Side-chain recognition between a minibinder and a SET domain-containing protein

The target is a SET domain-containing protein from the Parcubacteria group.

Target sequence: MNQKKDILKKLENTYCRLKPSPLHGIGVFAIRDIPKGTNVFSDDDSETIWTDKSEIKGIDPEIQKLYDDFGIIKNNKYGCPKNFNSMTIGWYLNESKKNPNMRCNKNYDLYSIRDIKKGEELTVDYSTFSD

Starting minibinder: MTKKEIADEFVRELERLAAAGDAYGVEKTGFEAAKAMHSDDATDDEAEMHTLFGMVSFYGWDNDFGLRADALRELREVLAR

Backbone model:
């Protein structure tokens, strides 16, 4: 009972949602104002799985596309979710090199780097965490 | 047409649609305006307008018309620079 109450309270504090993006495909959009320095996905406990490209060579082309679209590239490896059908919203952040409003730290936490208004798309500079 | 002239036309159409209560029109037109402002070599003003048009599109279904009006006013301010 207390677990359910805690979950419902966390849902009330949701920062963002998915919507079609004028930048690219599907993006992440603020559903309320987000102060600078907010760890927007702090309750996301999903694992990143790391694999060499050689371990996935010759797989189904549709699965390869998922690695290409969503995978983090670091030290000649792909970082991927443990399940492409249960990816959290943070995996859908679109890139902005010129004017990002999010940053990824060393622990892969995603923080707002300025105040973000309701309705803004959340974007990150991919070069700060991926090759 | 310049990106600034294109943006000015979009703002005029968005104001008309908003005044008519056409939330679907605002959403669709705001989305297309945001796309029109996006480019690899966008100026600072164009990047700002991209964001603002996207917000107008987001607010198109929102009963909080004050936020939509604020975003349109900010677009006018960028265009006046």
């Amino acid at each position: 009972m207390n677990q359910k109450k805690d979950i419902l309270k966390k849902l009330e504090n949701t920062y963002c949602r998915l919507k079609p993006s004028p930048l690219h495909g599907i993006g992440v959009f603020a559903i309320r104002d987000i102060p600078k320095g907010t760890n927007v996905f702090s309750d996301d406990d999903s694992e990143t799985i790391w694999t060499d490209k050689s371990e996935i060579k010759g797989i189904d082309p549709e699965i390869q596309k998922l690695y290409d679209d969503f995978g983090i590239i670091k030290n000649n490896k792909y970082g991927c979710p443990k399940n492409f059908n249960s990816m959290t919203i943070g995996w859908y952040l679109n890139e902005s090199k010129k004017n990002p409003n999010m940053r990824c730290n060393k622990n892969y936490d995603l923080y707002s780097i300025r105040d973000i208004k309701k309705g803004e798309e959340l974007t990150v500079d991919y070069s700060t965490f991926s090759d | 047409m310049t990106k600034k002239e294109i943006a000015d036309e979009f703002v005029r159409e968005l104001e008309r649609l908003a005044a008519a209560g056409d939330a679907y029109g605002v959403e669709k037109t705001g989305f297309e305006a945001a796309k029109a402002m996006h480019s690899d070599d966008a100026t600072d003003d164009e990047a700002e307008m991209h964001t603002l048009f996207g917000m107008v599109s987001f607010y198109g279904w929102d009963n909080d018309f004050g936020l939509r009006a604020d975003a349109l006013r900010e677009l006018r301010e960028v265009l006046a620079r």

Every structure and binding outcome described here is predicted by computation, and none has been measured.

The first variant, F58V, is predicted to diminish binding sharply. In the starting design, Phe58 on the binder's third helix lies against the target's Lys19, Phe29, Ile31, Lys118 and Gly119. With valine, no reliable binding arrangement emerges, probably because the short side chain cannot span this patch. The starting design remains the running best.

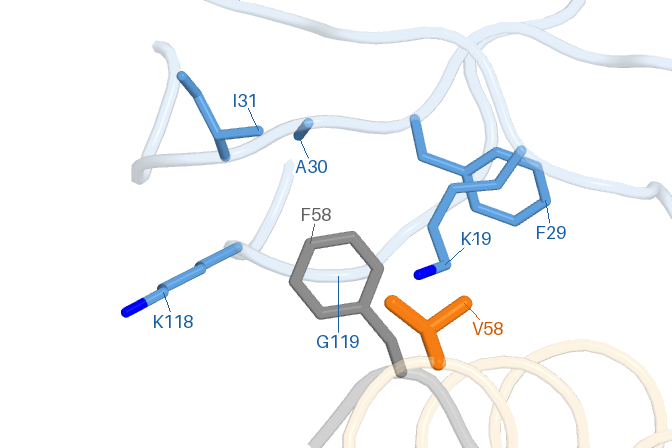
F58V is shown near target Lys19, Phe29, Ile31 and Lys118, with the old side chain gray, the new one orange and target residues blue. Throughout, dashed lines are the polar contacts of just the one model drawn; the text goes by what most predictions agree on, which may be fewer bonds.

F31K is computed to be strongly unfavorable. Phe31, on the binder's second helix, covers the target's Pro20, Ser21 and Pro22. Proline rings make good partners for an aromatic face, which a flexible, charged lysine lacks, and the modelled complex becomes uncertain.

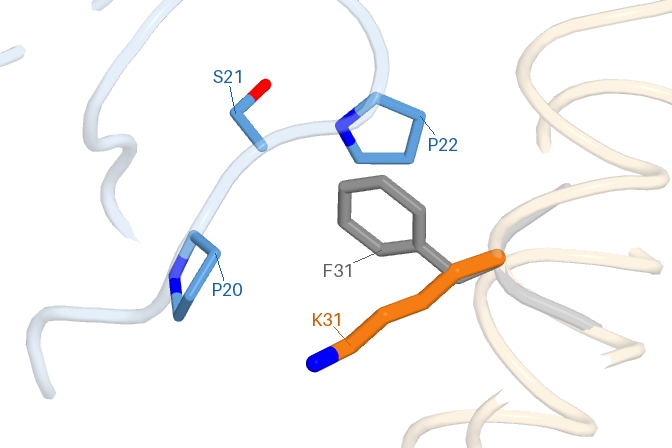
F31K appears beside target Pro20, Ser21 and Pro22, with the variant laid onto the earlier design's pose.

With A42D, predicted affinity is essentially unchanged. Both alanine and aspartate at this binder loop position form a backbone hydrogen bond to the target's Lys98. Such a bond need not depend on the side chain, which may explain the tolerance. The mutation is not kept.

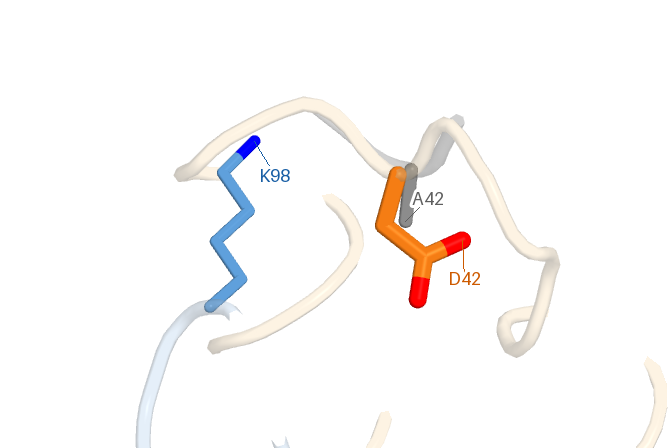
A42D is shown with target Lys98.

F31T scores far below the running best in silico. Threonine is uncharged, yet it too leaves the binder without a dependable placement. Its small, branched side chain presumably covers too little of the target's Pro20 to Pro22 stretch.

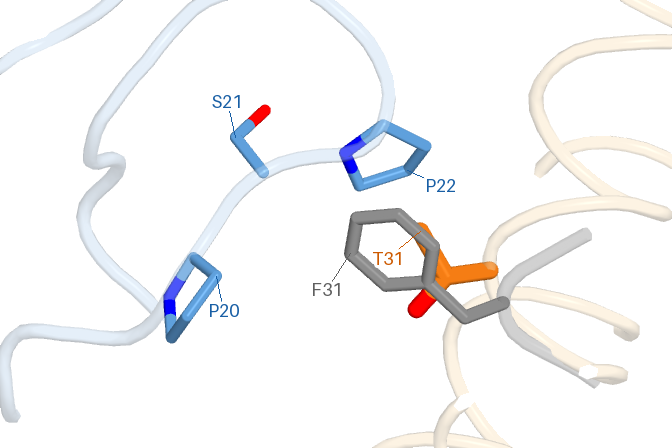
F31T is drawn next to target Pro20, Ser21 and Pro22.

For Y59K, predicted affinity is much lower. Tyr59, on the binder's third helix, rests against the target's Lys118 and hydrogen bonds to its backbone. Lysine gives up the ring and hydroxyl and brings positive charge toward another lysine, any of which could explain why the docking is now unresolved.

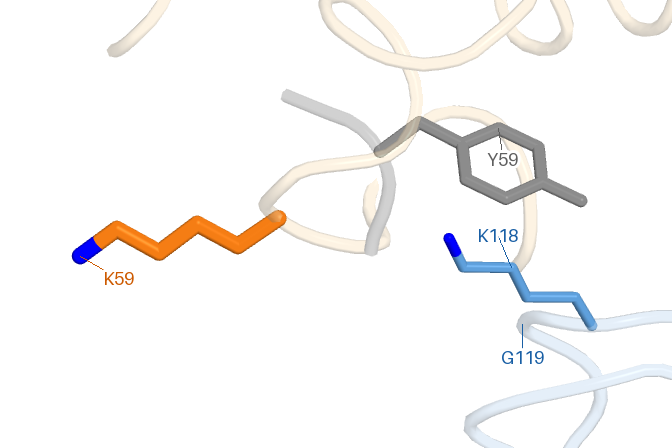
Y59K is shown alongside target Lys118 and Gly119.

A34N underperforms badly in silico. Ala34, roughly a helical turn from Phe31 in the binder, meets the target's Pro22. The variant yields no trustworthy complex, suggesting that this spot suits a methyl group better than a larger, polar amide.

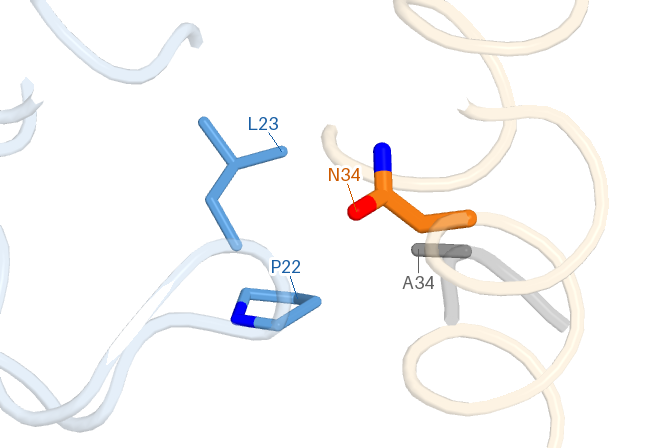
A34N appears with target Pro22 and Leu23.

Together, F31Y and F58I are computed to be highly unfavorable. Tyrosine adds a hydroxyl to the binder ring facing the target's prolines, while isoleucine replaces the ring facing target Phe29 and Ile31. The binding geometry becomes uncertain, and the loss cannot be assigned to either mutation alone.

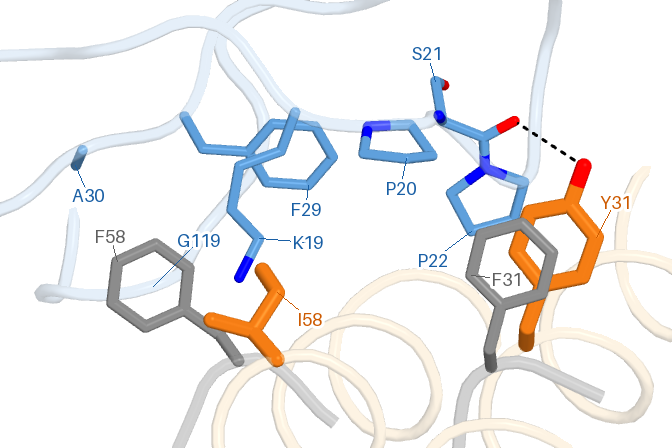
F31Y and F58I are shown with target residues including Lys19, Pro20, Pro22 and Phe29.

F58L is predicted to weaken binding greatly. Leucine preserves hydrophobicity and suits a helix, yet it gives no convincing fit to the target. The patch around target Phe29 and Ile31 seems to require the breadth and flatness of phenylalanine as well as its nonpolar character.

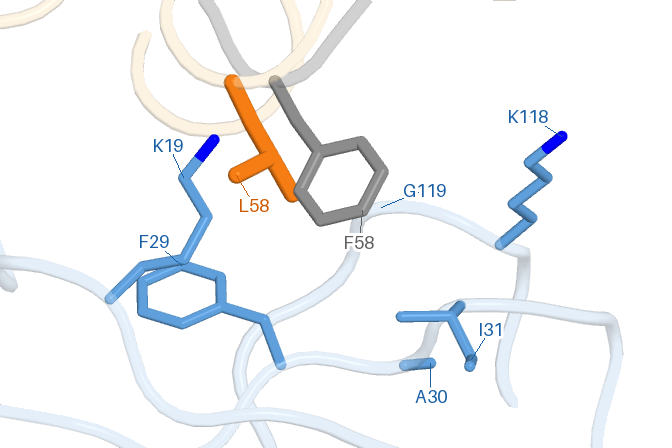
F58L is drawn among target Lys19, Phe29, Ile31 and Lys118.

The variant combining K35R and F58S scores below the running best in silico, with no well-defined complex. The binder's Lys35 originally leans on target Pro22, and arginine retains its charge and long stem. Serine removes the ring at binder position 58, making it the likelier cause, although the two effects are not separated.

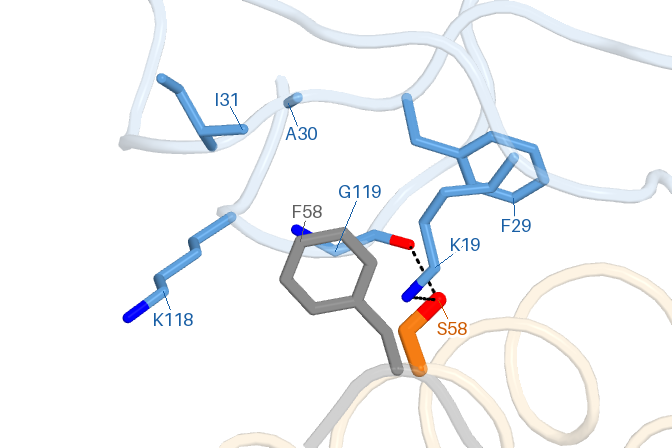
F58S is shown near target Lys19, Phe29, Ile31 and Lys118.

Y59R lowers predicted affinity steeply. Arginine offers a flat end group and hydrogen bond donors, but the model finds no secure arrangement to replace tyrosine's hold on target Lys118. Both substitutions at this position exchange a neutral ring for a cation, so repulsion and lost packing are each plausible.

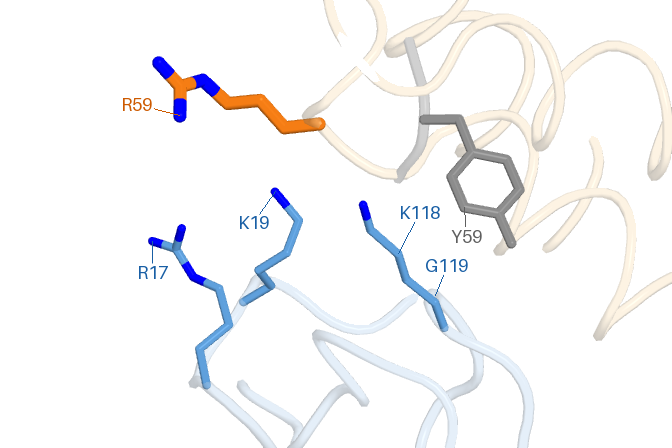
Y59R appears near target Arg17, Lys19, Lys118 and Gly119, with the variant laid onto the earlier design's pose.

A47V is predicted to boost binding. Ala47, on the binder's third helix, makes no consistent contact with the target, whereas valine reaches the target's Asn99. The extra methyl groups appear to extend the interface while leaving the aromatic anchors intact. This variant becomes the running best.

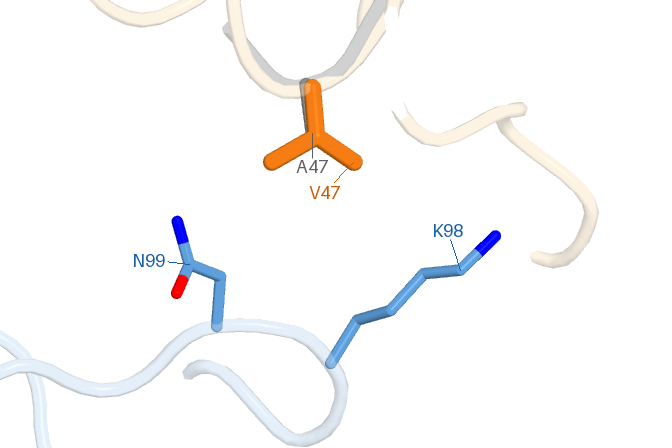
A47V is shown with target Lys98 and Asn99.

F31W, made on this new background, is computed to be very unfavorable. Tryptophan keeps an aromatic face, but the binder no longer settles reliably against the target's Pro20, Ser21 and Pro22. The fused rings may be too bulky, implying that size and shape matter here along with aromaticity.

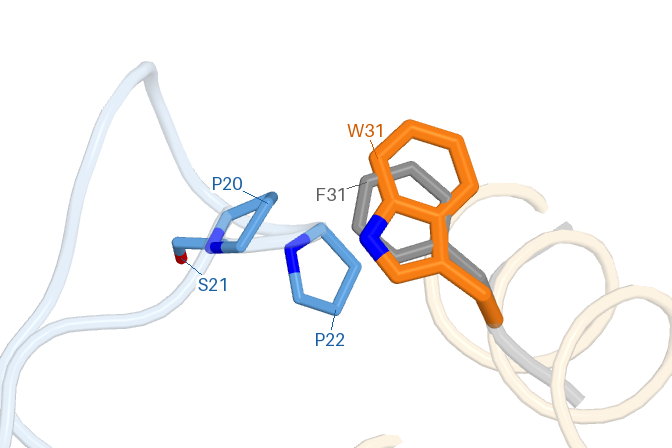
F31W is drawn beside target Pro20, Ser21 and Pro22.

W61F outperforms the running best in silico. At this stage, neither ring at position 61 of the binder's third helix maintains contact with the target, so the contacts do not explain the gain. The mutation is carried forward with A47V.

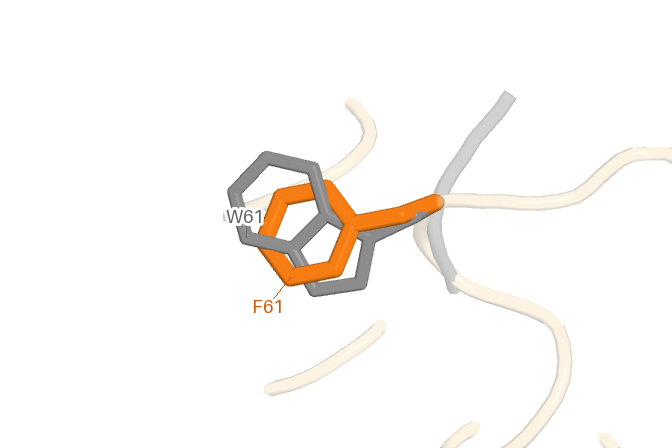
W61F is shown with no target residue close enough to be drawn.

When V47I and H50F are made together, predicted affinity is lower. Isoleucine touches target Lys98 and Asn99, as valine does in this comparison, and phenylalanine meets target Pro22 and Leu23, as histidine did. The binder's Glu27 even gains a salt bridge to target Lys19. These contacts offer no clear reason for the decline, and neither mutation is kept from this variant.

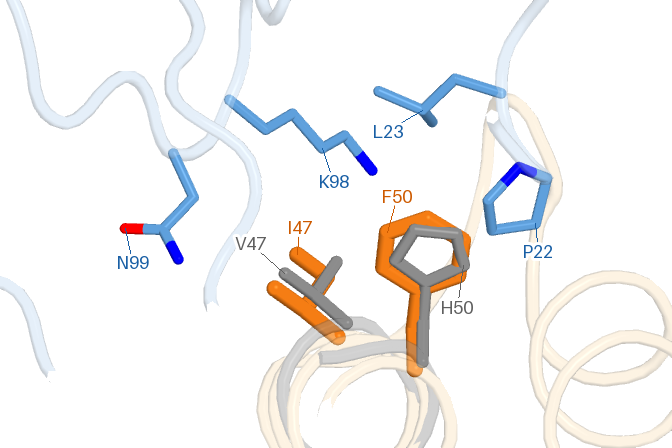
V47I and H50F appear with target Pro22, Leu23, Lys98 and Asn99.

H38L is computed to be favorable and joins the running best. This binder loop position contacts the target's Leu23 both before and after the mutation, but leucine plausibly matches that nonpolar partner better than a polar imidazole does. A salt bridge between binder Glu27 and target Lys19 also appears, though its presence in the preceding variant shows that it does not guarantee a gain.

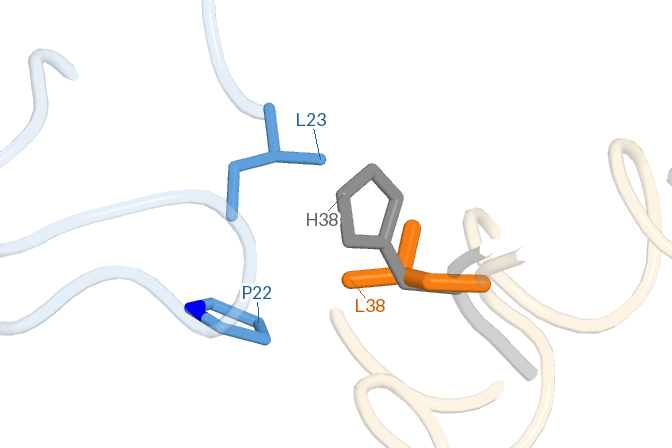
H38L is shown next to target Pro22 and Leu23.

V47I paired with R68I scores above the running best in silico, and both are retained. Here valine reaches only target Asn99, while the longer isoleucine also meets target Lys98. Position 68, on the binder's fourth helix, has no lasting target contact with either residue, and binder Asp64 loses a salt bridge to target Lys118. Neither mutation can be credited alone, but the result raises the suspicion that H50F caused the earlier decline.

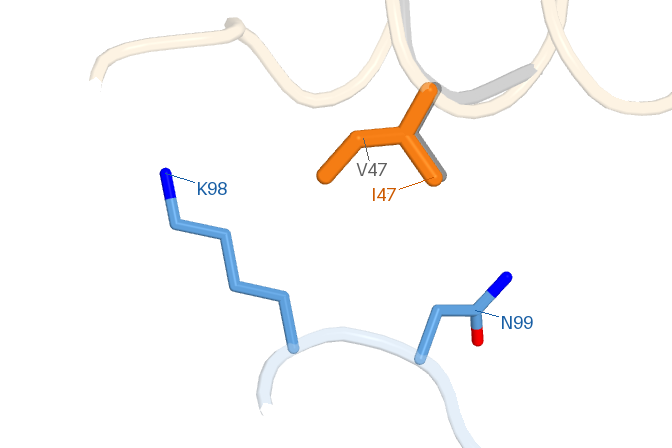
V47I is drawn with target Lys98 and Asn99.

D64E is predicted to diminish binding substantially. Asp64, in a binder loop, only grazes the target's Lys118, while glutamate makes no regular contact and the binder shifts on the target. So faint a contact hardly explains the loss. The shorter aspartate may instead help shape the loop, and it is kept.

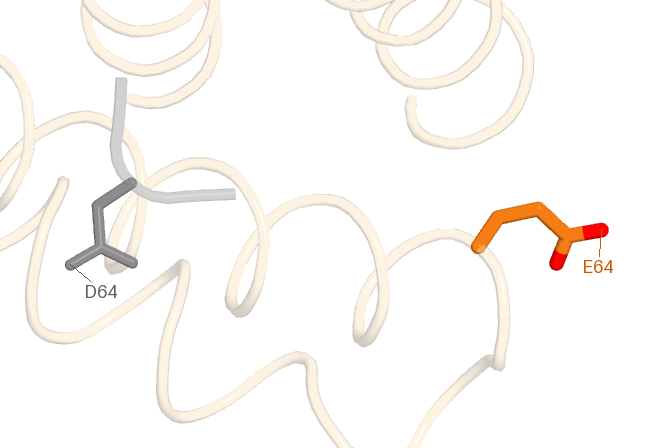
D64E is shown with the old binder laid onto the new pose and no target residue near enough to be drawn.

The best design overall carries H38L, A47I, W61F and R68I. It far outperforms the starting design in silico, and its interface is predicted with confidence.

Final minibinder: MTKKEIADEFVRELERLAAAGDAYGVEKTGFEAAKAMLSDDATDDEIEMHTLFGMVSFYGFDNDFGLIADALRELREVLAR

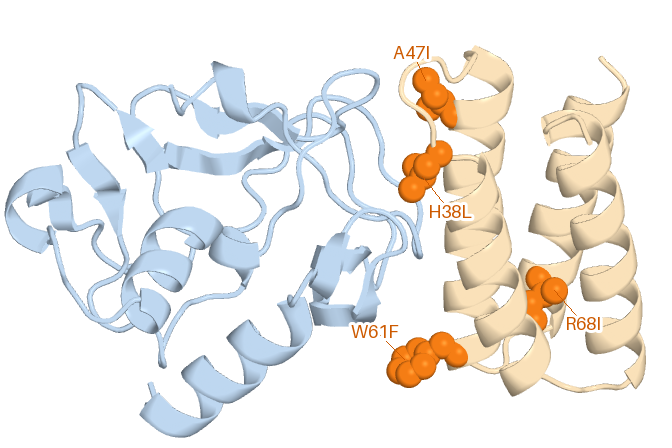
The final complex shows the target in pale blue and the binder in pale orange, with side chains that differ from the start as orange spheres.

For this target, the predictions favor three aromatic anchors on the binder. Phe31 covers the target's Pro20 to Pro22, supported by a small Ala34 and by Lys35. Phe58 spans the target's Arg17, Lys19, Phe29, Ile31, Lys118 and Gly119. Tyr59 combines contact with target Lys118 and a hydrogen bond to its backbone.

Around these anchors, the predictions favor moderately sized nonpolar side chains: binder Leu38 against target Leu23, valine or isoleucine at binder position 47 by target Lys98 and Asn99, and binder Phe61, which in the final model reaches target Arg17 and Lys19. The binder's acidic Glu27, Asp62 and Glu74 pair with target Lys19, Lys118 and Lys117, respectively. Binder Thr51 and Met55 lie against target Glu120, and binder Asp40 makes a backbone hydrogen bond to target Lys98, although none of these last six positions is tested by mutation.

The predictions disfavor smaller, charged or bulkier replacements for binder Phe31, aliphatic replacements for Phe58, positive charge in place of Tyr59, asparagine at position 34 and glutamate at position 64. More tentatively, they favor leaving His50 in place. The modelled gains come from keeping the anchors as they are and adjusting the residues around them.